The target was an Ig-like domain-containing protein from Neoptera, the group containing most winged insects, and the sequence may be just one domain of it.

Target sequence: MDFLCFRVTDPPEITLKPKSQQVLNGSVVAFYCAARGDPNPSLYWRKNGKRVSENASRYKLMNFTQPGISLLKIEPVRLQRDNATYECIAENGVGDPVSVEATLTVIEGKSLA

The site took in the target's strand residues T15, L16, V29, A30, Y32, A34–R36, I69, L71 and K73, along with loop residues V28, N40 and F64–G68. The binder was a 124-residue nanobody, numbered here sequentially rather than by an antibody scheme.

Starting nanobody: EVQLVESGGGLVRAGGSLRLSCAASLRTPNLLIYKMGWFRQDPGKEREFVAAIDWVAGSTSYPDSVKGRFTISKDNARNAVYLQMNNLKPEDTAVYYCAVGVVGKRGGEEYRYWGQGTQVTVSS

Predicted structure:
């Protein structure tokens, strides 16, 4: 008796959401996002609706051996430039992409005392 | 899966200092640490958050009750965190627990694994 191999697909589901943060100017920030699905989802980031580019200085997209995990590191954060809504998007070609947002608020550090 | 070993608790007089240590031992290579923290609990009360550190960014968080007195730090190479506790008060008496948040095949879980706890007693 032959066993049939069924192709199982599942649309993406966010399993770890990035968290909104308020940090001092010059800090390091990390946003974590994870999703599951079949096929394994691809994850990417948007800043205020625009896709984050790996060639932008101070922004690093970190890879992991486990699929469906993405980390956006900003080192260092800057006033004005990095105050934004950051969106993690997961897609795998099954159903609609899913997304989640987190805000970054960069504030001034203490003045020289 | 993940084992946490705490040390450094003990008896100290008010105004003194202690340094707690916690090392994580990962049995499963598919888990990623993304956060570690310290909590404390008196018998019969709810567990209270004390300190946390982001594993990548190194950013720290504290409640007002310990801010300025306690400092969390990390050593990524050893999968370890430390809690430096200064100017200790009798109110800081509690069992202190180390906790770790991980990301794995089942997604992310904040403070999924906990140590056995270490007793801190501050005498007046």
């Amino acid at each position: 008796m032959d066993f049939l191999c069924f192709r199982v697909t599942d649309p993406p589901e966010i399993t770890l959401k990035p968290k909104s943060q308020q940090v001092l100017n010059g800090s390091v920030v990390a946003f974590y996002c994870a999703a599951r699905g079949d096929p394994n989802p691809s994850l990417y980031w948007r800043k205020n609706g625009k896709r984050v580019s790996e060639n932008a200085s101070r922004y690093k997209l970190m890879n992991f051996t486990q699929p469906g995990i993405s980390l956006l590191k900003i080192e260092p954060v800057r006033l004005q430039r990095d105050n934004a809504t950051y969106e993690c998007i997961a897609e795998n070609g099954v159903g609609d992409p899913v997304s989640v947002e987190a805000t970054l608020t960069v504030i001034e550090g203490k003045s020289l005392a | 899966e993940v084992q946490l070993v705490e040390s450094g608790g003990g008896l100290v007089r008010a105004g003194g200092s202690l340094r707690l240590s916690c090392a994580a031992s990962l049995r499963t290579p598919n888990l990623l640490i993304y956060k570690m923290g310290w909590f404390r609990q008196d018998p019969g009360k709810e567990r209270e958050f004390v300190a946390a550190i982001d594993w990548v960014a190194g950013s720290t968080s504290y409640p007002d009750s310990v801010k300025g007195r306690f400092t969390i730090s990390k050593d990524n190479a050893r999968n370890a965190v430390y809690l430096q506790m200064n100017n200790l008060k009798p109110e800081d008496t509690a069992v202190y627990y180390c906790a770790v948040g991980v990301v794995g095949k089942r997604g992310g879980e904040e403070y999924r694994y906990w140590g056995q706890g270490t007793q801190v007693t501050v005498s007046s």

Nothing was measured in a lab: all structures and effects on binding were computed. Each candidate was made from the best design so far and compared with it, and only predicted improvements were carried forward. Mutations always refer to the nanobody.

## Candidate 1: D54Y/V103I

D54Y/V103I was predicted to impair binding severely. D54, in CDR2, had rested against the target's Y32 and hydrogen-bonded to it, while V103, in CDR3, had covered the target's hydrophobic L16 and I69. Both replacements added bulk, and tyrosine also removed a carboxylate. No reliable complex emerged, so the new contacts were unknown and neither mutation could be singled out.

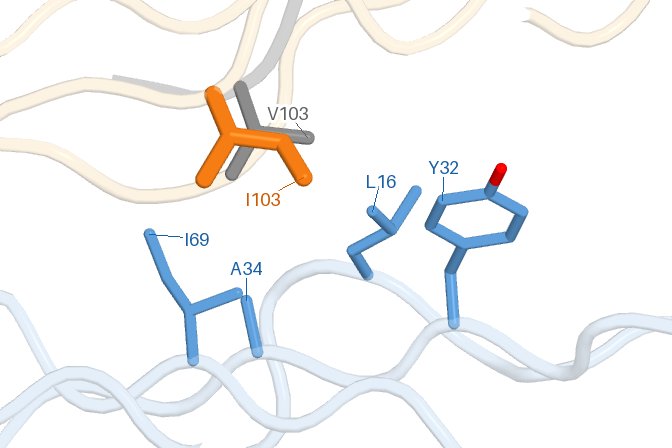
V103I beside target L16, Y32, A34 and I69, with the old side chain gray, the new one orange and the target's residues blue. Each close-up shows one of several predicted models, with close polar atoms joined by dashes; a bond that most other predictions lack is treated as absent in the text.

## Candidate 2: K35E/D54F

With K35E/D54F, predicted binding was greatly reduced. The nanobody's K35, in CDR1, had sat near the target's K19, so reversing its charge could in principle have relieved repulsion. Phenylalanine at 54, however, could not supply aspartate's hydrogen bond to target Y32. The model found no convincing placement, leaving any benefit of the charge swap hidden.

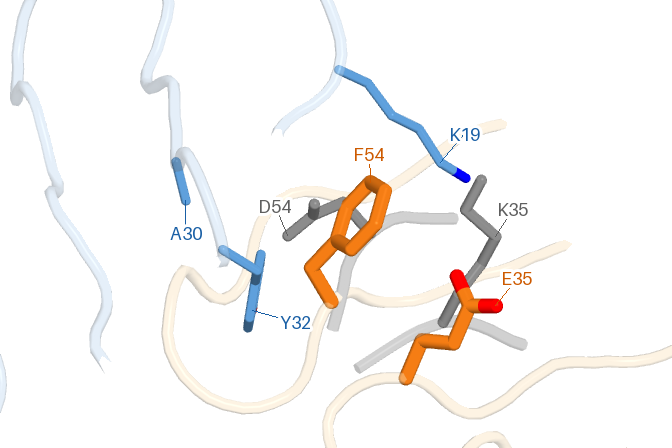
D54F and K35E with target K19, A30 and Y32.

## Candidate 3: G104N

G104N left predicted binding essentially unchanged. This CDR3 glycine had only grazed target Q66, and asparagine merely brushed T15, A34 and I69. The larger changes were elsewhere: the nanobody's K105 gained a backbone hydrogen bond to target T15 and a hydrogen bond to N40, while its V56 lost a backbone hydrogen bond to target Y32. Gain and loss may have cancelled, and the mutation was not kept.

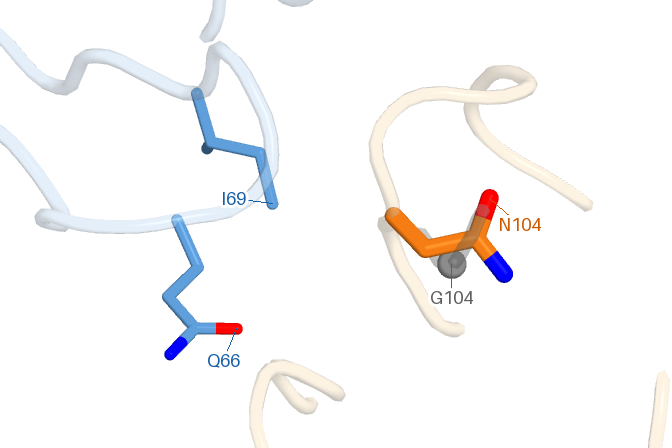
G104N near target Q66 and I69.

## Candidate 4: D54R

By the model, D54R was far less likely to bind. A short, acidic side chain that hydrogen-bonded to target Y32 became a long, positive one, and the complex could no longer be placed with confidence. As a lone mutation, this showed that position 54 was sensitive, probably because aspartate had the reach and the acceptor oxygens to suit that tyrosine.

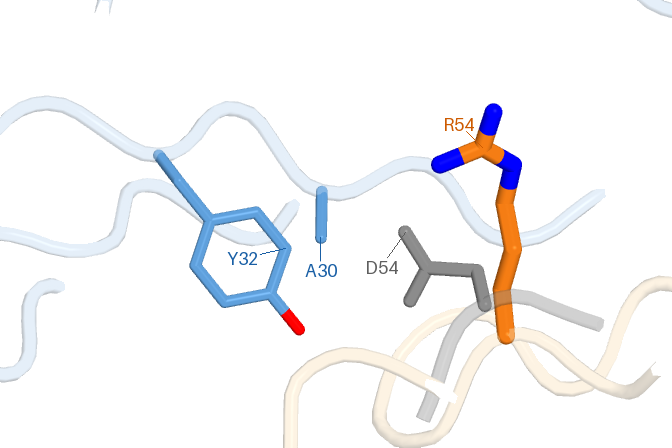
D54R with target A30 and Y32.

## Candidate 5: N30F/L32Y/D54G

N30F/L32Y/D54G was expected to reduce affinity sharply. In CDR1, N30 had skimmed target Q66 and L32 had leaned on F64, and both became aromatic. Glycine at 54 removed the side chain that engaged target Y32. There was no dependable structure to inspect. Losing aspartate was a plausible cause again, though the CDR1 mutations could have contributed.

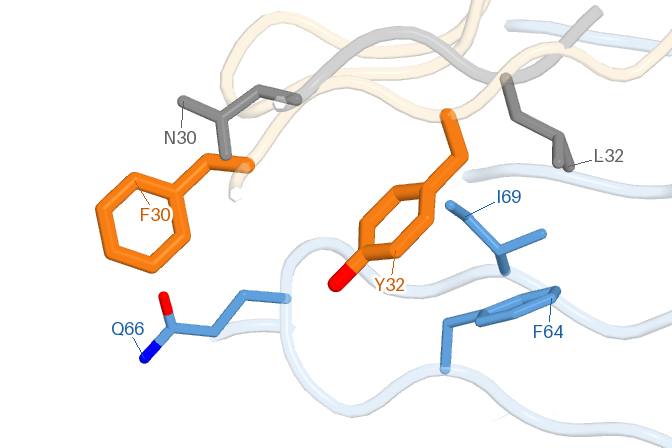
L32Y and N30F with target F64, Q66 and I69.

## Candidate 6: L32I/W55K/G108Y

The L32I/W55K/G108Y candidate was predicted to bind much worse. L32 had contacted target F64, W55 in CDR2 had lain at the fringe of target Y32, and G108 in CDR3 had made a backbone-to-backbone hydrogen bond with T15. A tyrosine might have crowded that close approach between chains, but with three mutations and no trustworthy complex, this remained a guess.

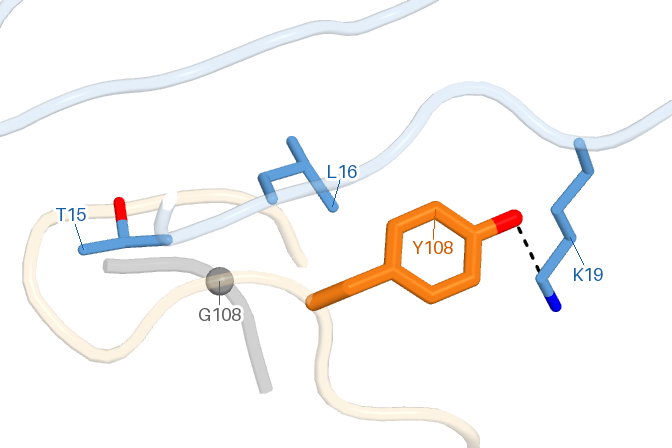
G108Y near target T15, L16 and K19.

## Candidate 7: Y34K/V56I/E110Y

Predicted binding fell steeply with Y34K/V56I/E110Y. Y34, in CDR1, had lain against target L16 and Y32, a largely nonpolar surface that seemed a poor home for lysine. V56, in CDR2, had nestled among target A30, Y32, L71 and K73, and E110, in CDR3, had formed a salt bridge with K19 that tyrosine could not replace. The model settled on no clear arrangement, so the causes could not be separated.

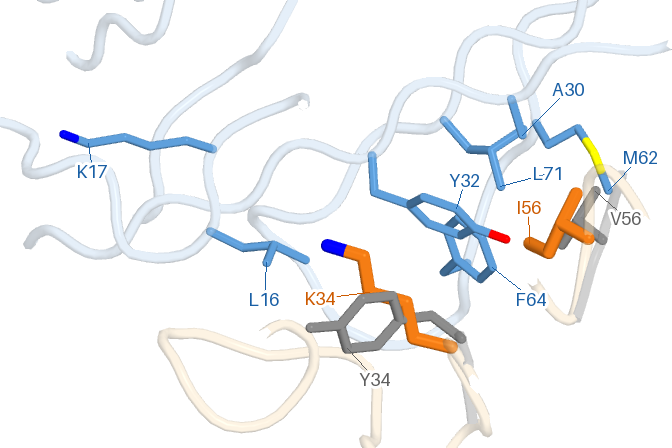
V56I and Y34K, laid onto the earlier design's pose, with target residues including L16, A30, Y32 and L71.

## Candidate 8: A57V/V103L/G104L

A57V/V103L/G104L was predicted to impair binding. In CDR2, A57 had touched target V28 and V29, whereas valine met V28, A30 and K73. Leucine at 103 kept target I69 but traded L16 for F64, and leucine at 104 only grazed I69. Meanwhile, the nanobody's V56 lost its contacts with target A30 and L71 and its backbone hydrogen bond to Y32. The extra hydrophobic bulk seemed to have displaced an existing fit.

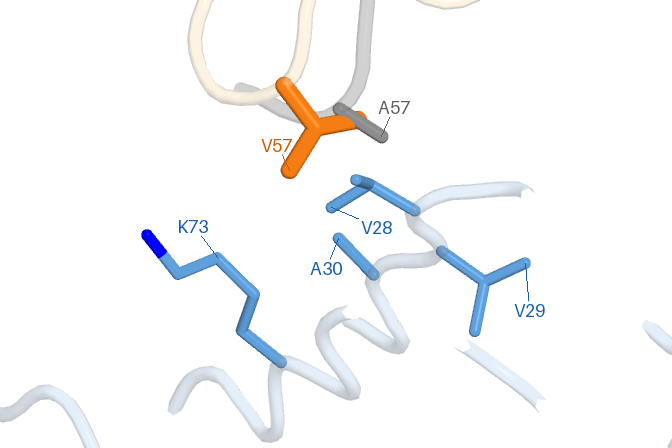
A57V with target V28, V29, A30 and K73.

## Candidate 9: Y34G

On its own, Y34G was expected to reduce affinity drastically. The nanobody's tyrosine had covered target L16 and Y32, and glycine left no side chain to do so. No credible complex was obtained. Position 34 probably needed some bulk, whether to fill the interface or to hold CDR1 in shape.

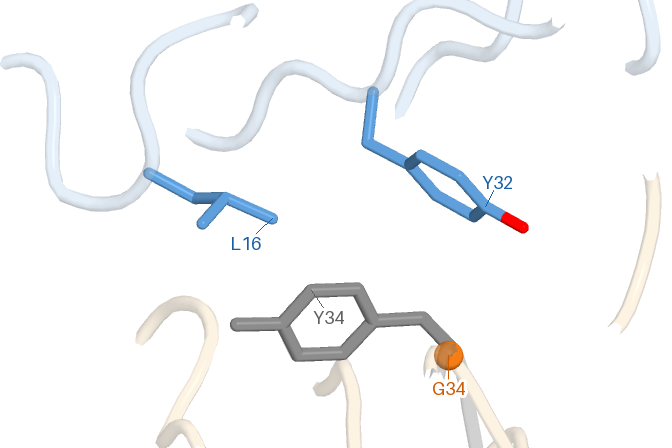
Y34G with target L16 and Y32.

## Candidate 10: A57G/G104R

A57G/G104R made the nanobody much less likely to bind, by the model. It removed the methyl group from a residue resting on target V28 and V29, and put a large, charged side chain where glycine had just reached Q66. Either could have unsettled its loop, but the modelled complex was too uncertain to tell.

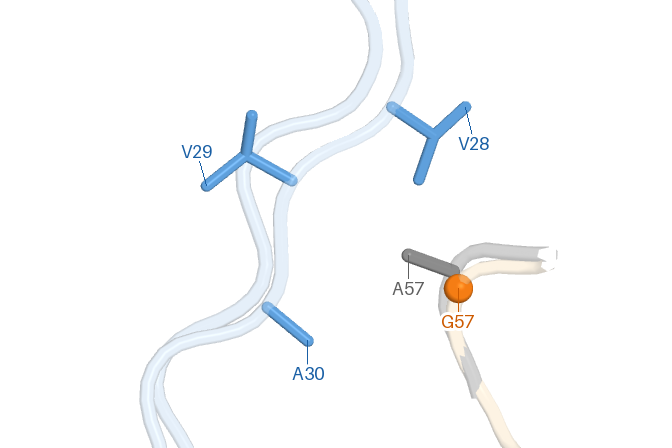
A57G, laid onto the earlier design's pose, with target V28, V29 and A30.

## Candidate 11: V56I/G107S

For V56I/G107S, predicted binding was reduced. Isoleucine kept valine's contacts with target A30, Y32 and K73, including the backbone hydrogen bond, but lost L71. Serine at 107, in CDR3, touched target T15 as lightly as glycine had. The visible change suggested that valine fitted its spot better, although a serine effect on the loop could not be excluded.

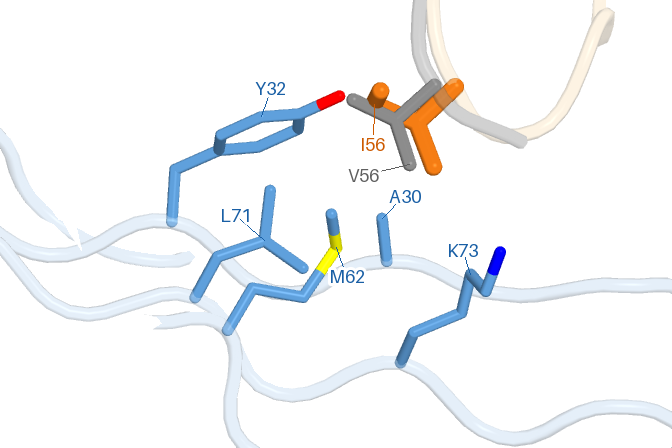
V56I with target A30, Y32, M62, L71 and K73.

## Candidate 12: L32I

L32I made no appreciable difference to predicted binding. Isoleucine sat against target F64 just as leucine had, so this contact appeared to accept either branching pattern. Leucine stayed. The result also made W55K and G108Y the likelier sources of trouble in candidate 6.

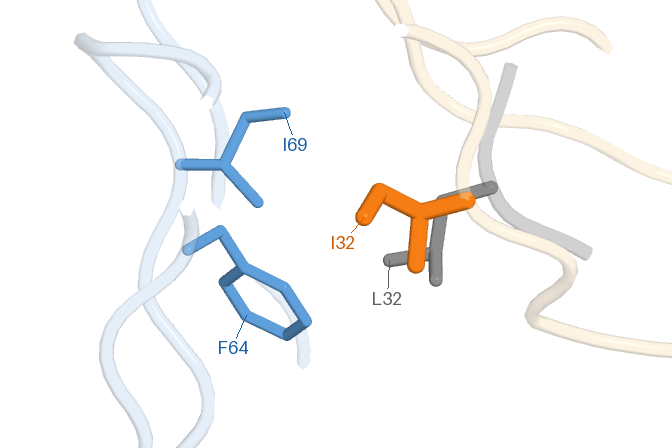
L32I with target F64 and I69.

## Candidate 13: V103S/G104A

V103S/G104A was predicted to bind far worse. Serine put a small, polar group where valine had covered target L16 and I69, while alanine added a methyl at a position with only a passing contact to Q66. The model gave no secure placement. Since 104 had tolerated asparagine, losing the hydrophobic valine was the more likely explanation.

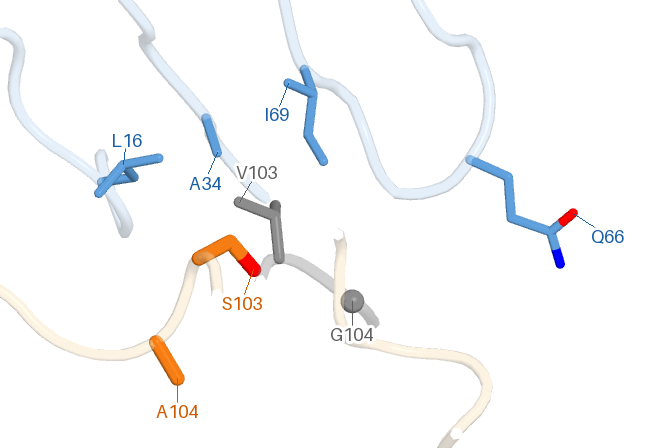
V103S and G104A with target L16, A34, Q66 and I69.

## Candidate 14: D54F

D54F alone was predicted to impair binding heavily. Phenylalanine might in principle have stacked with target Y32, but it gave up aspartate's hydrogen bond, and no well-defined complex resulted. This mutation was therefore enough to account for candidate 2. Every replacement tried at 54 had removed the carboxylate, and every such candidate had fared badly.

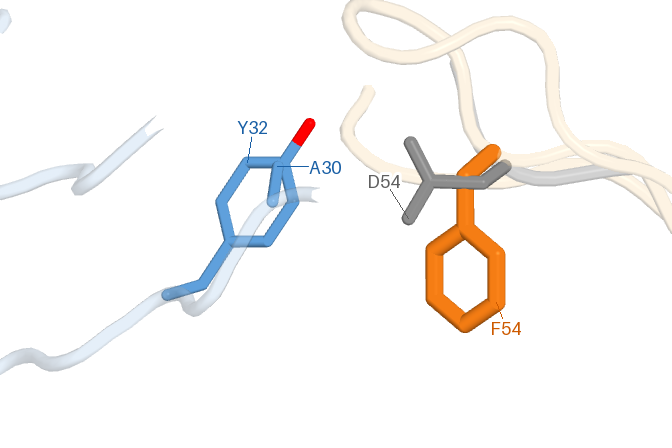
D54F with target A30 and Y32.

## Candidate 15: Y34M/G104T

With Y34M/G104T, predicted binding was improved, and this became the best design so far. Methionine gave up tyrosine's contact with target L16 but stayed against Y32 and added a backbone hydrogen bond to it. Threonine at 104 lightly touched target T15, A34, Q66 and I69, where glycine had reached only Q66.

As with G104N, the nanobody's K105 gained hydrogen bonds to target T15 and N40, while V56 lost its backbone bond to Y32. The new bond at M34 may have offset that loss, but neither mutation was tested alone.

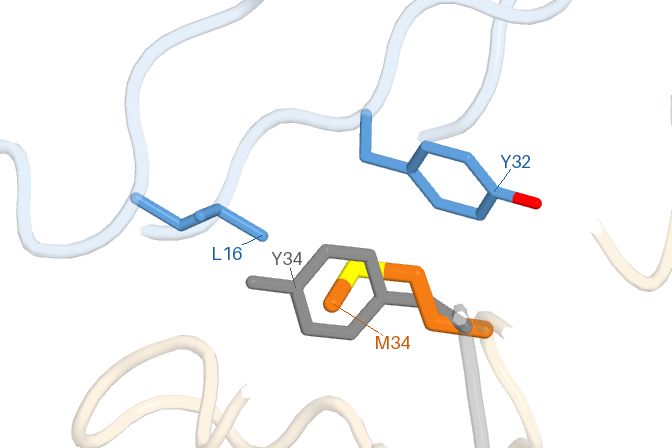
Y34M with target L16 and Y32.

## Candidate 16: T104P

T104P was expected to reduce affinity greatly. Threonine's light contacts shrank to a glancing one with target I69, and neighboring K105 lost its hydrogen bonds to T15 and N40. Proline restricts the backbone and has no amide hydrogen, so it probably changed how CDR3 presented the next residue. Position 104 seemed to matter more for loop shape than for direct contact.

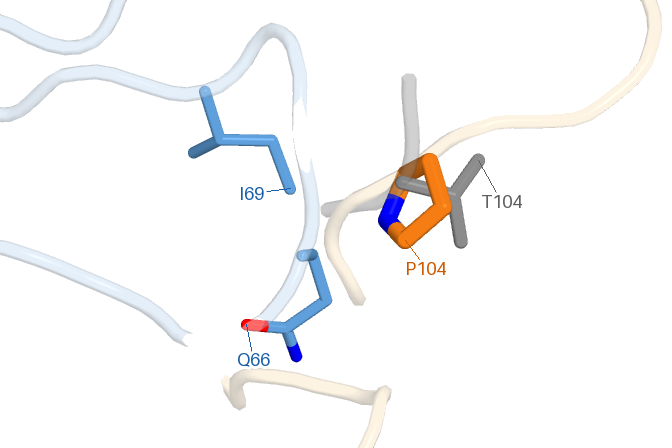
T104P near target Q66 and I69.

## Candidate 17: K105Q

K105Q, in CDR3, was predicted to improve binding and was carried forward. Glutamine kept lysine's hydrogen bonds to target T15 and N40, added one to the backbone of A35, and settled against A35, R36, P67 and G68. Its neutral amide can both donate and accept hydrogen bonds, which probably suited this niche better than a positive charge near the target's R36. Here the gain could be assigned to a single mutation.

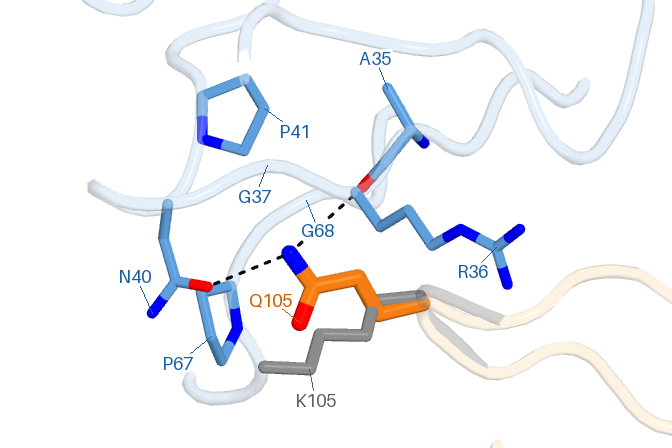
K105Q among target residues including A35, R36, N40, P67 and G68.

## Candidate 18: N30D/W55H/G108A

N30D/W55H/G108A was expected to enhance affinity, and all three mutations were kept. Aspartate at 30 skimmed target T65 and Q66 as asparagine had, and histidine at 55 made no consistent contact where tryptophan had grazed Y32. G108 by now only brushed target T15 and L16, whereas alanine sat firmly against L16. The nanobody's L32 also gained contact with target I69. Better hydrophobic packing was a reasonable explanation, though no mutation was isolated.

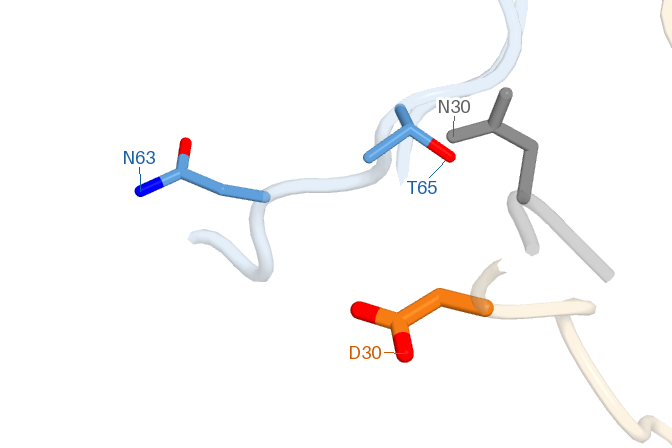
N30D near target N63 and T65, with the old binder laid onto the new pose.

## Candidate 19: T104F/A108M

T104F/A108M was less likely to bind, by the model. Phenylalanine made the same faint contacts with target A34, Q66 and I69 as threonine, and methionine rested on L16 as alanine had. The larger side chains found no new partners, and the nanobody's L32 lost target I69, perhaps because the added bulk shifted the fit.

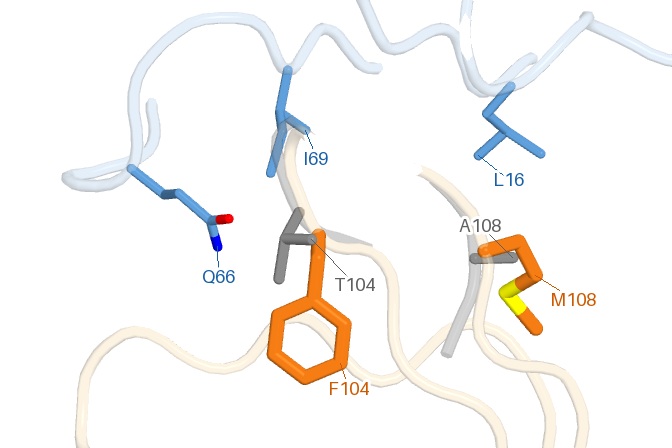
T104F and A108M with target L16, Q66 and I69.

## What the predictions favored

The best design overall was candidate 18, carrying N30D/Y34M/W55H/G104T/K105Q/G108A. It was predicted to bind far better than the starting nanobody, with a confidently modelled interface.

Final nanobody: EVQLVESGGGLVRAGGSLRLSCAASLRTPDLLIMKMGWFRQDPGKEREFVAAIDHVAGSTSYPDSVKGRFTISKDNARNAVYLQMNNLKPEDTAVYYCAVGVVTQRGAEEYRYWGQGTQVTVSS

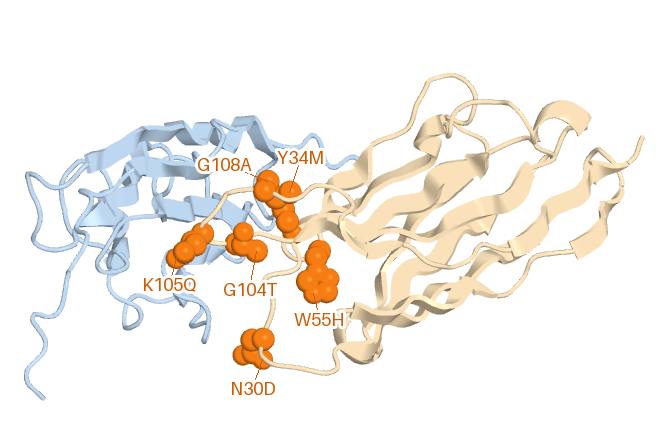
The whole final complex, with the target pale blue, the nanobody pale orange and the side chains that differ from the start as orange spheres.

The predictions favored surrounding the target's Y32 with an aspartate at nanobody position 54 for hydrogen bonding and a substantial, largely nonpolar side chain at 34, methionine in the best design. They also favored modest aliphatic residues on the nearby hydrophobic surfaces: leucine at 32 against target Y32, F64 and I69 (isoleucine did as well in the starting design), valine at 56 against A30, L71 and K73, valine at 103 against L16 and I69, and alanine at 108 against L16. At 105 they preferred neutral glutamine, which in the final model made a backbone hydrogen bond to target T15 and lay against A35, P67 and G68. A small polar residue at 104 appeared to help position it.

The clearest things to avoid were replacing D54, stripping position 34 to glycine and putting proline at 104. Larger side chains at 56, 57, 103 or 104, anything bigger than alanine at 108, and serine at 103 mostly accompanied worse predicted binding, although that evidence came from combined mutations. Overall, the model favored a close fit and well-placed hydrogen bonds over added bulk.